# Designing an antibody Fv against a BadM/Rrf2 family regulator

The target is a BadM/Rrf2 family transcriptional regulator from Gammaproteobacteria.

Target sequence: MQLTRFTDYALRTLIYLAGRPVQEKVALSYLAESFEMNLHHLNKVSQKLTQMGYLVSTRGKQGGISLARSPESISVGDVVRDMEPCLAAIDCDGIYCPIRSSCRLRGVLGKASQAFIRELDGVKLSDVSVTITDGQIPSVTL

Starting Fv, numbered sequentially along each chain, whose heavy and light residues are prefixed H: and L: to set them apart from the target's: VH: EVKLVESGGDLVKPGGSLKLSCAASGFTFSSSRLSWVRQTPDKRLEWVATIDNLYDLTYYPDSVKGRFTISRDNAKNTLYLQIDSLKSEDTAIYFCARLIGSRVIAYWGQGTSVTVSS VL: DIVMTQSPATLSVTPGDRVSLSCRASQTIGENLHWYQQKSHESPRLLIKFARLLQSGIPSRFSGSGSGSDFTLSINSVEPEDVGVYYCQNSYTHSITFGGGTKLEIK

Co-folded model of the target and the binder:
């Protein structure tokens, strides 16, 4: 099970902001440089996070992004659902399976996949964030 | 432009069954979280089912669990609600809904009317 | 389930008035509170998401505030077109619940 880079960027951005003082704005260029991310992709991630109600964006020279909601009210499972187009443990439609209609393996893997996302539902952004001090760039691998 | 068009509402007897449909367009249907919400004659809104975009997880309130089944056909961009063992309290206008973010109802259909009467 | 309680049940106002509608949750829900407007013979439409975020296309006279369990929808200068019923919605869990509504009328 592997999340897309788009979702990975989203989670790293949110975790970083959760460790900052409330209402502190952070420039996207700073995040892109700090995390060695492509700025164009990070812009697209930020736009979707704003659309979904996770970020507030301010334009201009002193602009940046900040969290729209408290980290305690943000579910990691909801972020994954909002950012991921599809998650599957096995792609039975893309792989020939002669017993597909009666395959007990598909049923078991389906339940395991549901358990994966349900575990993330119980995780708040505040549970996975760290306090960030100036000059320290957090490393988050998911 | 997002469009949600419900159909299949009818006058039915208690104990009967009904299948509602919602034809959707203007968004990526297969990656969307979708719900049914009903409005009873006293104008109260009640959520009755959700189908997730991941693993087709379904959610129901206790009041309809076991009687209502939400499903979708991604090839037809159509959401369904199967309503079994109909009761008089199921009388309502049933709305198809598209969710964004953490279960925000951003788009509502026009509704289809279900009346359960002896 | 999280019970959402709205007050008042009905509010009669004059155009230009500033009004506030209340929604209370039976437990803390953070910012997981949304506001909808339903005009006569129409479907509900989203006004405010996550307590205070104005939905695209909604007039700026609408605003939302609150966090935790107490929430307010404000209209800073009511217009005749604002007549309708206003609902709050909890989304803190997968179990979505609505308030009973506040009917806004013009005197």
């Amino acid at each position: 099970m592997q999340l897309t880079r788009f979702t990975d960027y989203a989670l790293r951005t949110l975790i970083y902001l959760a460790g900052r003082p409330v209402q502190e704005k952070v420039a996207l260029s700073y995040l892109a440089e700090s995390f060695e991310m492509n700025l164009h992709h990070l812009n697209k991630v930020s736009q979707k996070l704003t659309q979904m109600g996770y970020l507030v964006s301010t334009r201009g020279k002193q602009g940046g992004i900040s969290l729209a909601r408290s980290p305690e009210s943000i579910s990691v499972g909801d972020v994954v659902r909002d950012m991921e187009p599809c998650l599957a443990a096995i792609d039975c439609d893309g792989i020939y399976c002669p017993i597909r209609s009666s395959c007990r393996l598909r049923g078991v893997l389906g339940k395991a996949s549901q358990a994966f996302i349900r575990e993330l539902d119980g995780v708040k952004l505040s549970d996975v964030s760290v306090t960030i001090t100036d000059g320290q760039i957090p490393s988050v691998t998911l | 432009e997002v469009k949600l068009v419900e159909s299949g509402g009818d006058l039915v007897k208690p104990g009967g069954s009904l299948k509602l449909s919602c034809a959707a367009s203007g968004f990526t249907f297969s990656s969307s979280r979708l719900s049914w919400v009903r409005q009873t004659p006293d104008k109260r809104l009640e959520w009755v089912a959700t189908i997730d975009n991941l693993y087709d997880l379904t959610y129901y309130p206790d009041s309809v669990k076991g009687r209502f089944t939400i499903s979708r056909d991604n090839a037809k961009n159509t959401l369904y609600l199967q309503i079994d063992s109909l009761k008089s309290e199921d009388t309502a206008i049933y709305f198809c809904a598209r969710l964004i973010g953490s279960r925000v109802i951003a788009y509502w259909g026009q509704g289809t009317s279900v009346t359960v009467s002896s | 389930d999280i019970v959402m309680t709205q007050s008042p049940a009905t509010l009669s106002v004059t155009p230009g008035d500033r009004v506030s509608l209340s929604c209370r949750a039976s437990q803390t829900i953070g910012e997981n509170l949304h506001w909808y407007q339903q005009k006569s013979h129409e479907s509900p439409r989203l006004l405010i998401k996550f307590a205070r975020l104005l939905q695209s296309g909604i007039p700026s006279r609408f605003s939302g505030s609150g966090s935790g369990s107490d929430f307010t929808l404000s209209i800073n200068s009511v217009e005749p077109e604002d007549v309708g019923v206003y609902y709050c919605q909890n989304s803190y869990t997968h179990s979505i619940t609505f308030g009973g509504g506040t009917k806004l009328e013009i005197k």

All structures and binding effects here are computed estimates that only experiments could confirm.

## CDR-H2 and the light-chain loops

The variant combining H:Y55G and L:Y92D is predicted to bind worse than the starting design. H:Tyr55, in CDR-H2, donates a hydrogen bond to the backbone of Leu87 and rests against Leu87, Ala88, Ser113, Gln114 and Ile117. Glycine keeps none of this. Its neighbors H:Asp52, H:Asn53 and H:Leu54 also lose their interactions with Arg81, although H:Ser102 gains hydrogen bonds to Asp82. Position L:92 makes no lasting contact as either residue, so the missing ring is the likelier cause, but the pair cannot be separated.

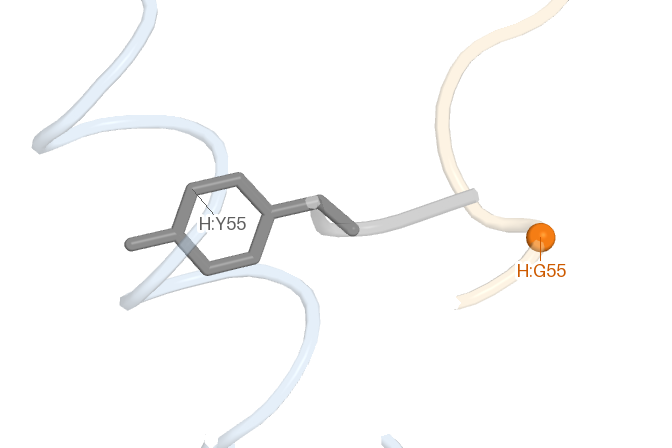
H:Y55G with the old binder laid onto the new pose and no target residue near enough to draw; close-ups show old side chains in gray, new ones in orange and target residues in blue. Throughout, dashed lines are the polar contacts of just the one model drawn; the description keeps to bonds found in a majority of the models.

L:L53N, in CDR-L2, is expected to reduce affinity. The leucine lies against Gly53 and Ala68, whereas asparagine only grazes Val56 and Ala68. This small, mostly nonpolar patch probably suits a hydrocarbon side chain better than an amide that finds no hydrogen-bond partner.

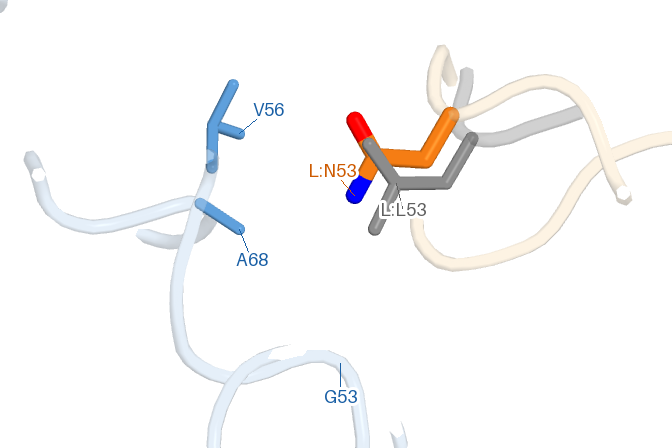
L:L53N beside the target's Gly53, Val56 and Ala68.

With H:T58I, predicted binding is essentially unchanged. Neither side chain at this CDR-H2 position engages the target. Nearby, H:Asn53 gains a hydrogen bond to the Glu84 backbone while H:Tyr55 slips off Gln114 and Ile117. The starting design remains the parent, the best design so far and the basis for the next variant.

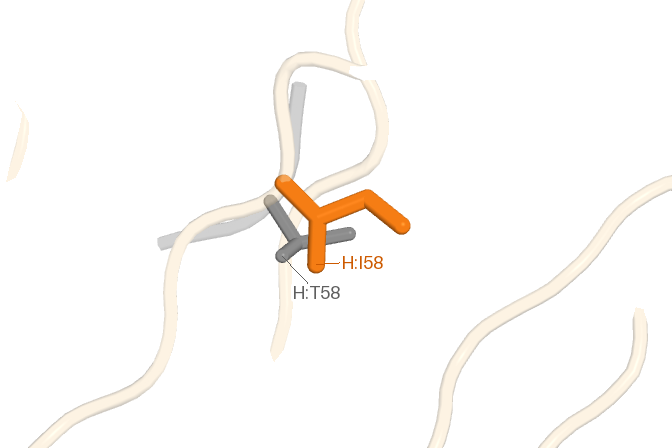
H:T58I, with no target residue close enough to be drawn.

L:G30Y, in CDR-L1, is predicted to improve binding. Glycine offers the target nothing here, while the tyrosine reaches Glu72 and Ser73 and settles against them. A broad ring with a polar tip is a plausible match for such a polar surface, and it adds contact without costing any elsewhere. This variant becomes the parent.

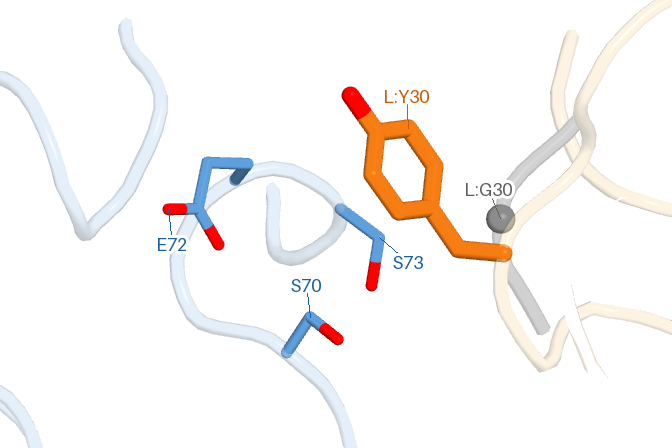
L:G30Y with Ser70, Glu72 and Ser73 of the target.

The calculation disfavors L:L53G. In this parent L:Leu53 makes only light contact with Gly53, Val56 and Ala68, and glycine removes even that. Across the interface, H:Tyr55 also loses its hydrogen bond to Leu87. Together with the asparagine result, this suggests that a modest nonpolar contact is worth keeping here.

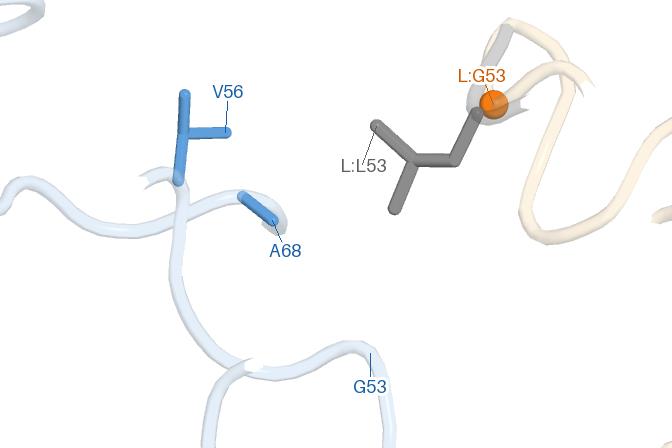
L:L53G next to the target's Gly53, Val56 and Ala68.

## Around Asp78, Arg81 and Arg69

Pairing H:D52A with L:H94K is predicted to impair binding severely. H:Asp52 in CDR-H2 lies against Arg81 and forms a salt bridge with it, whereas alanine is uncharged and hardly reaches it. In CDR-L3, L:His94 merely brushes Asp121, and lysine makes no stable contact despite its complementary charge. Losing the salt bridge is the more convincing explanation, though neither substitution is tested alone.

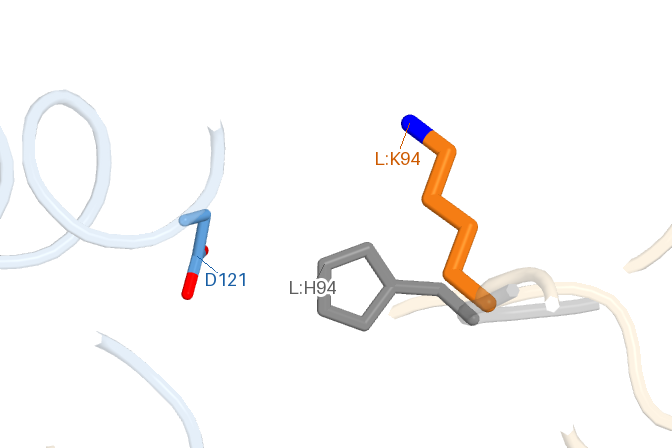
L:H94K and the target's Asp121.

A variant carrying H:N53S and L:F50N is predicted to bind worse. Serine preserves the hydrogen bond that H:Asn53 makes to the Arg81 backbone. In CDR-L2, L:Phe50 covers Gly53 and Arg69. Asparagine still touches Arg69 and hydrogen-bonds to the Gly53 backbone, and the framework residue L:Lys49 gains a bond to the Gln51 backbone. These polar gains may not repay the loss of an aromatic face beside an arginine, although the serine could also contribute.

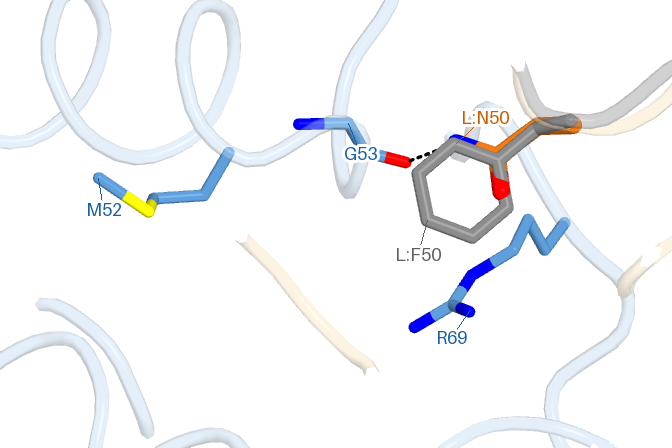
L:F50N among the target's Met52, Gly53 and Arg69.

H:S102L, in CDR-H3, is strongly disfavored by the calculation. H:Ser102 sits against Asp78 and hydrogen-bonds to both it and Arg69. The leucine variant yields no reliable model of the complex, so its contacts cannot be described. A bulky side chain without a hydroxyl presumably fits poorly among these charged groups.

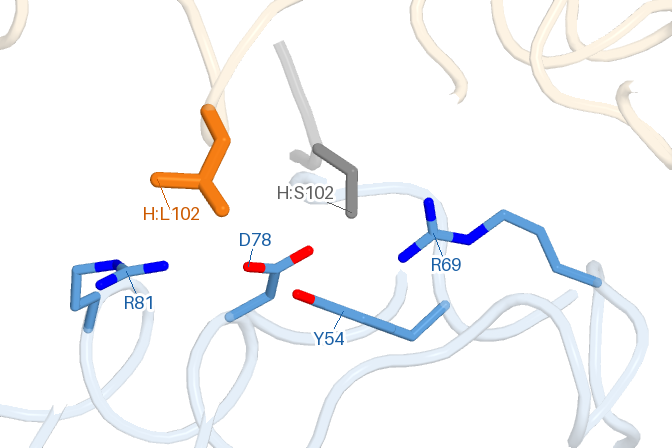
H:S102L with the target's Tyr54, Arg69, Asp78 and Arg81.

Together, H:R33H and H:L57S are expected to reduce affinity. H:Arg33 in CDR-H1 forms salt bridges with Asp78 and Asp82, at the price of sitting near the like-charged Arg81. Histidine keeps only the packing against Arg81. In CDR-H2, H:Leu57 leans on Gln114 and Arg118, while serine scarcely reaches Gln114. H:Asp52 and H:Leu54 also pack less well against Arg81, and H:Tyr55 loses its bond to Leu87. Either substitution could account for the decline.

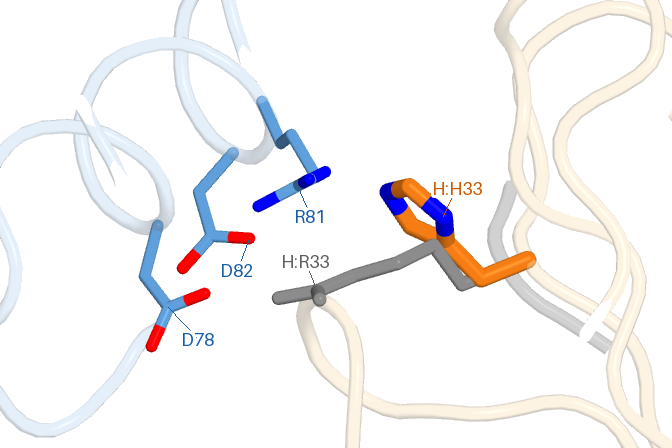
H:R33H near the target's Asp78, Arg81 and Asp82.

## The heavy-chain loops, from Met52 to Ile117

The combination of H:L57H and H:G101Y is predicted to bind much worse. Histidine keeps the contact with Gln114 but gives up Arg118. H:Gly101, in CDR-H3, just skims Met52 and Asp82, whereas tyrosine presses against Met52 and hydrogen-bonds to the Gln51 backbone. Elsewhere, H:Tyr55 trades Ile117 for Ala88, L:Phe50 leaves Gly53, and L:Tyr92 meets Lys124. The larger residue may make its new contacts by pushing the rest of the Fv out of place.

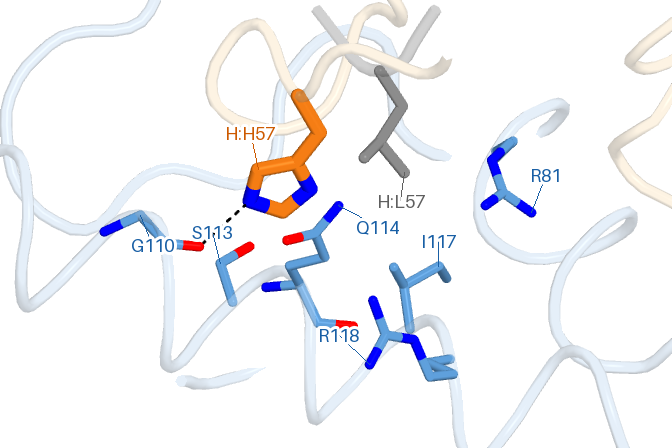
H:L57H with the target's Arg81, Gly110, Ser113, Gln114, Ile117 and Arg118.

H:Y55F with H:G101R is expected to reduce affinity sharply. Phenylalanine cannot hydrogen-bond to Leu87, but it retains the packing against Leu87, Ser113, Gln114 and Ile117, keeps a backbone hydrogen bond to Gln114, and adds Met1. Arginine at H:101 reaches Met52 and the Gln51 backbone, just as tyrosine does. Meanwhile H:Ser102 loses its bonds to Arg69 and Asp78, and H:Arg33 loses its salt bridge to Asp78. New light-chain contacts with Asp121 and Lys124 apparently do not compensate. Suspicion again falls on bulk at H:101.

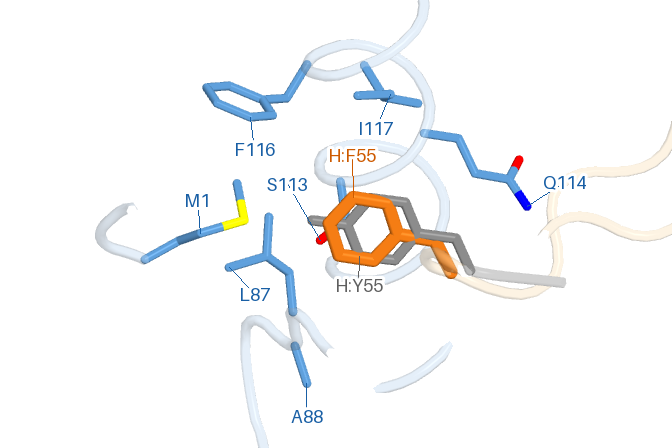
H:Y55F surrounded by the target's Met1, Leu87, Ala88, Ser113, Gln114, Phe116 and Ile117.

H:S102P is predicted to impair binding. Proline stays against Asp78 but cannot make the serine's hydrogen bonds to Asp78 and Arg69, and the parent is preferred even though L:Lys49 gains a bond to the Gln51 backbone. The penalty is smaller than with leucine, which suggests that both compactness and a hydroxyl matter here.

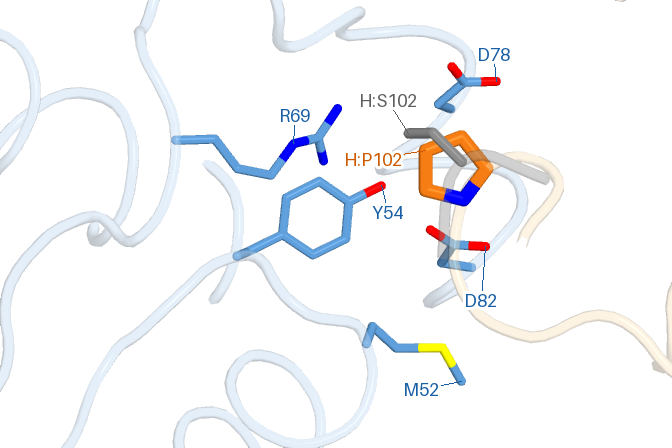
H:S102P with the target's Met52, Tyr54, Arg69, Asp78 and Asp82.

Combining H:Y55F with H:A106L is favored by the calculation. Phenylalanine again gives up the hydrogen bond to Leu87, keeps the tyrosine's other interactions and picks up Met1, so the ring appears to matter more than the hydroxyl. Position H:106 in CDR-H3 has no persistent target contact before or after, though L:Leu53 now sits more firmly against Ala68. The gain cannot be assigned to either substitution, but it does point to H:G101R as the liability in the earlier pairing. Both substitutions join the parent.

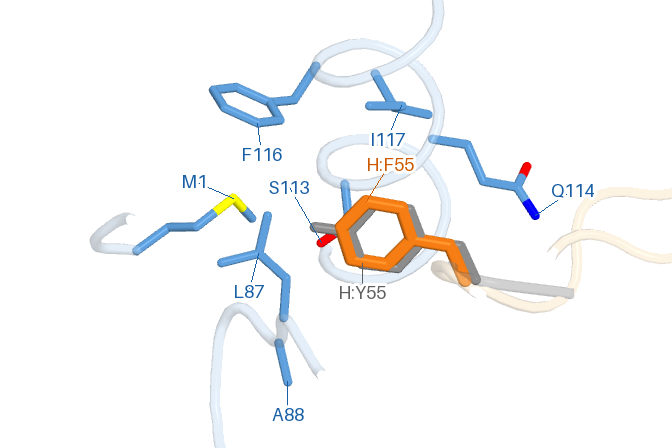
H:Y55F, from the variant with H:A106L, shown with the target's Met1, Leu87, Ala88, Ser113, Gln114, Phe116 and Ile117.

## CDR-L1 and the central heavy-chain contacts

The variant with H:N53D and L:Y30F is predicted to bind far worse. Aspartate still touches Arg81 but loses the hydrogen bond to its backbone. Asparagine and serine can both donate such a bond, while a carboxylate cannot. Phenylalanine at L:30 keeps the tyrosine's contacts with Glu72 and Ser73, and L:Leu53 comes away from Gly53 and Ala68. The lost donor is a reasonable suspect, though a role for the tyrosine hydroxyl cannot be excluded.

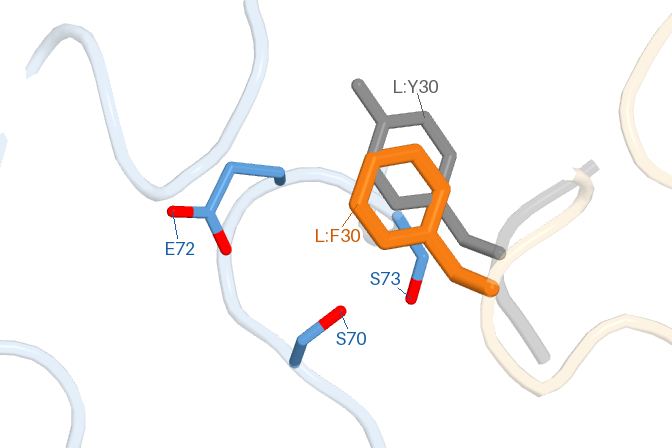
L:Y30F beside the target's Ser70, Glu72 and Ser73.

H:L99A and H:I100T, both in CDR-H3, are together expected to enhance affinity. Position H:99 does not engage the target in either form, and threonine keeps the isoleucine's contact with Met52. The gains appear further along the loop, where H:Ser102 nestles against Asp78 and hydrogen-bonds to Asp82 through both its backbone and its side chain. H:Ser31 loses contact with Pro85, and H:Leu54 with Cys86. The smaller side chains may let the loop settle closer to the acidic patch. Both are kept.

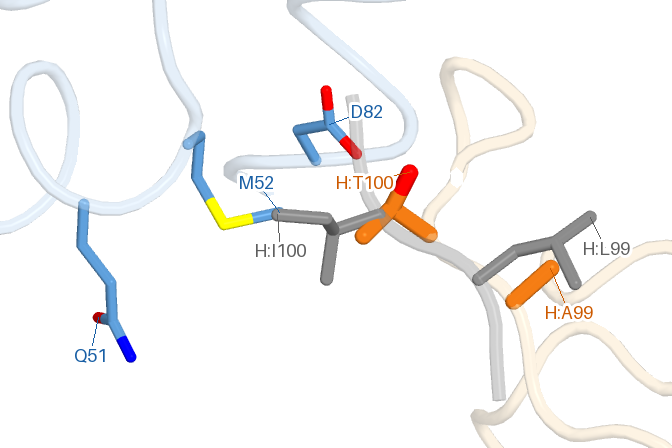
H:I100T and H:L99A with the target's Gln51, Met52 and Asp82.

## The whole interface

The best design overall carries L:G30Y, H:Y55F, H:L99A, H:I100T and H:A106L. It is predicted to bind much better than the starting Fv, and its interface is modelled with confidence.

Final sequences: VH: EVKLVESGGDLVKPGGSLKLSCAASGFTFSSSRLSWVRQTPDKRLEWVATIDNLFDLTYYPDSVKGRFTISRDNAKNTLYLQIDSLKSEDTAIYFCARATGSRVILYWGQGTSVTVSS VL: DIVMTQSPATLSVTPGDRVSLSCRASQTIYENLHWYQQKSHESPRLLIKFARLLQSGIPSRFSGSGSGSDFTLSINSVEPEDVGVYYCQNSYTHSITFGGGTKLEIK

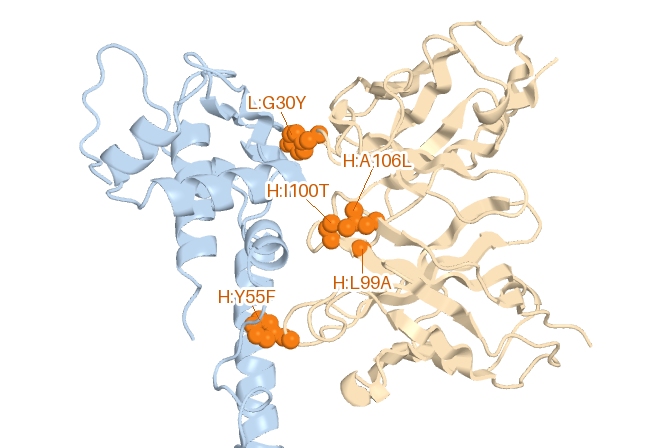
The final complex, with the target in pale blue, the binder in pale orange and the side chains that differ from the start as orange spheres.

Around Arg81, the predictions favor an acidic residue at H:52 for the salt bridge and a hydrogen-bond donor at H:53 for the backbone, supported by H:Leu54 and H:Tyr59. They favor an aromatic ring at H:55 against Leu87, Ser113, Gln114 and Ile117, with leucine at H:57 alongside. These preferences come from paired substitutions and are correspondingly less certain. The case for H:Arg33 is weaker still, since its salt bridges are absent from the final model.

At Asp78 and Asp82, the calculations favor a compact, polar CDR-H3, with glycine at H:101 and serine at H:102, while H:Arg103 supplies a salt bridge to Asp78. On the light chain, they favor tyrosine at L:30 against Glu72 and Ser73, leucine at L:53 over Gly53 and Ala68, and probably an aromatic ring at L:50 beside Arg69.

The changes the predictions argue against are bulk at H:101, a nonpolar residue in place of H:Ser102, the loss of polar partners for Arg81, and trimming the side chains that cover the target's nonpolar patches.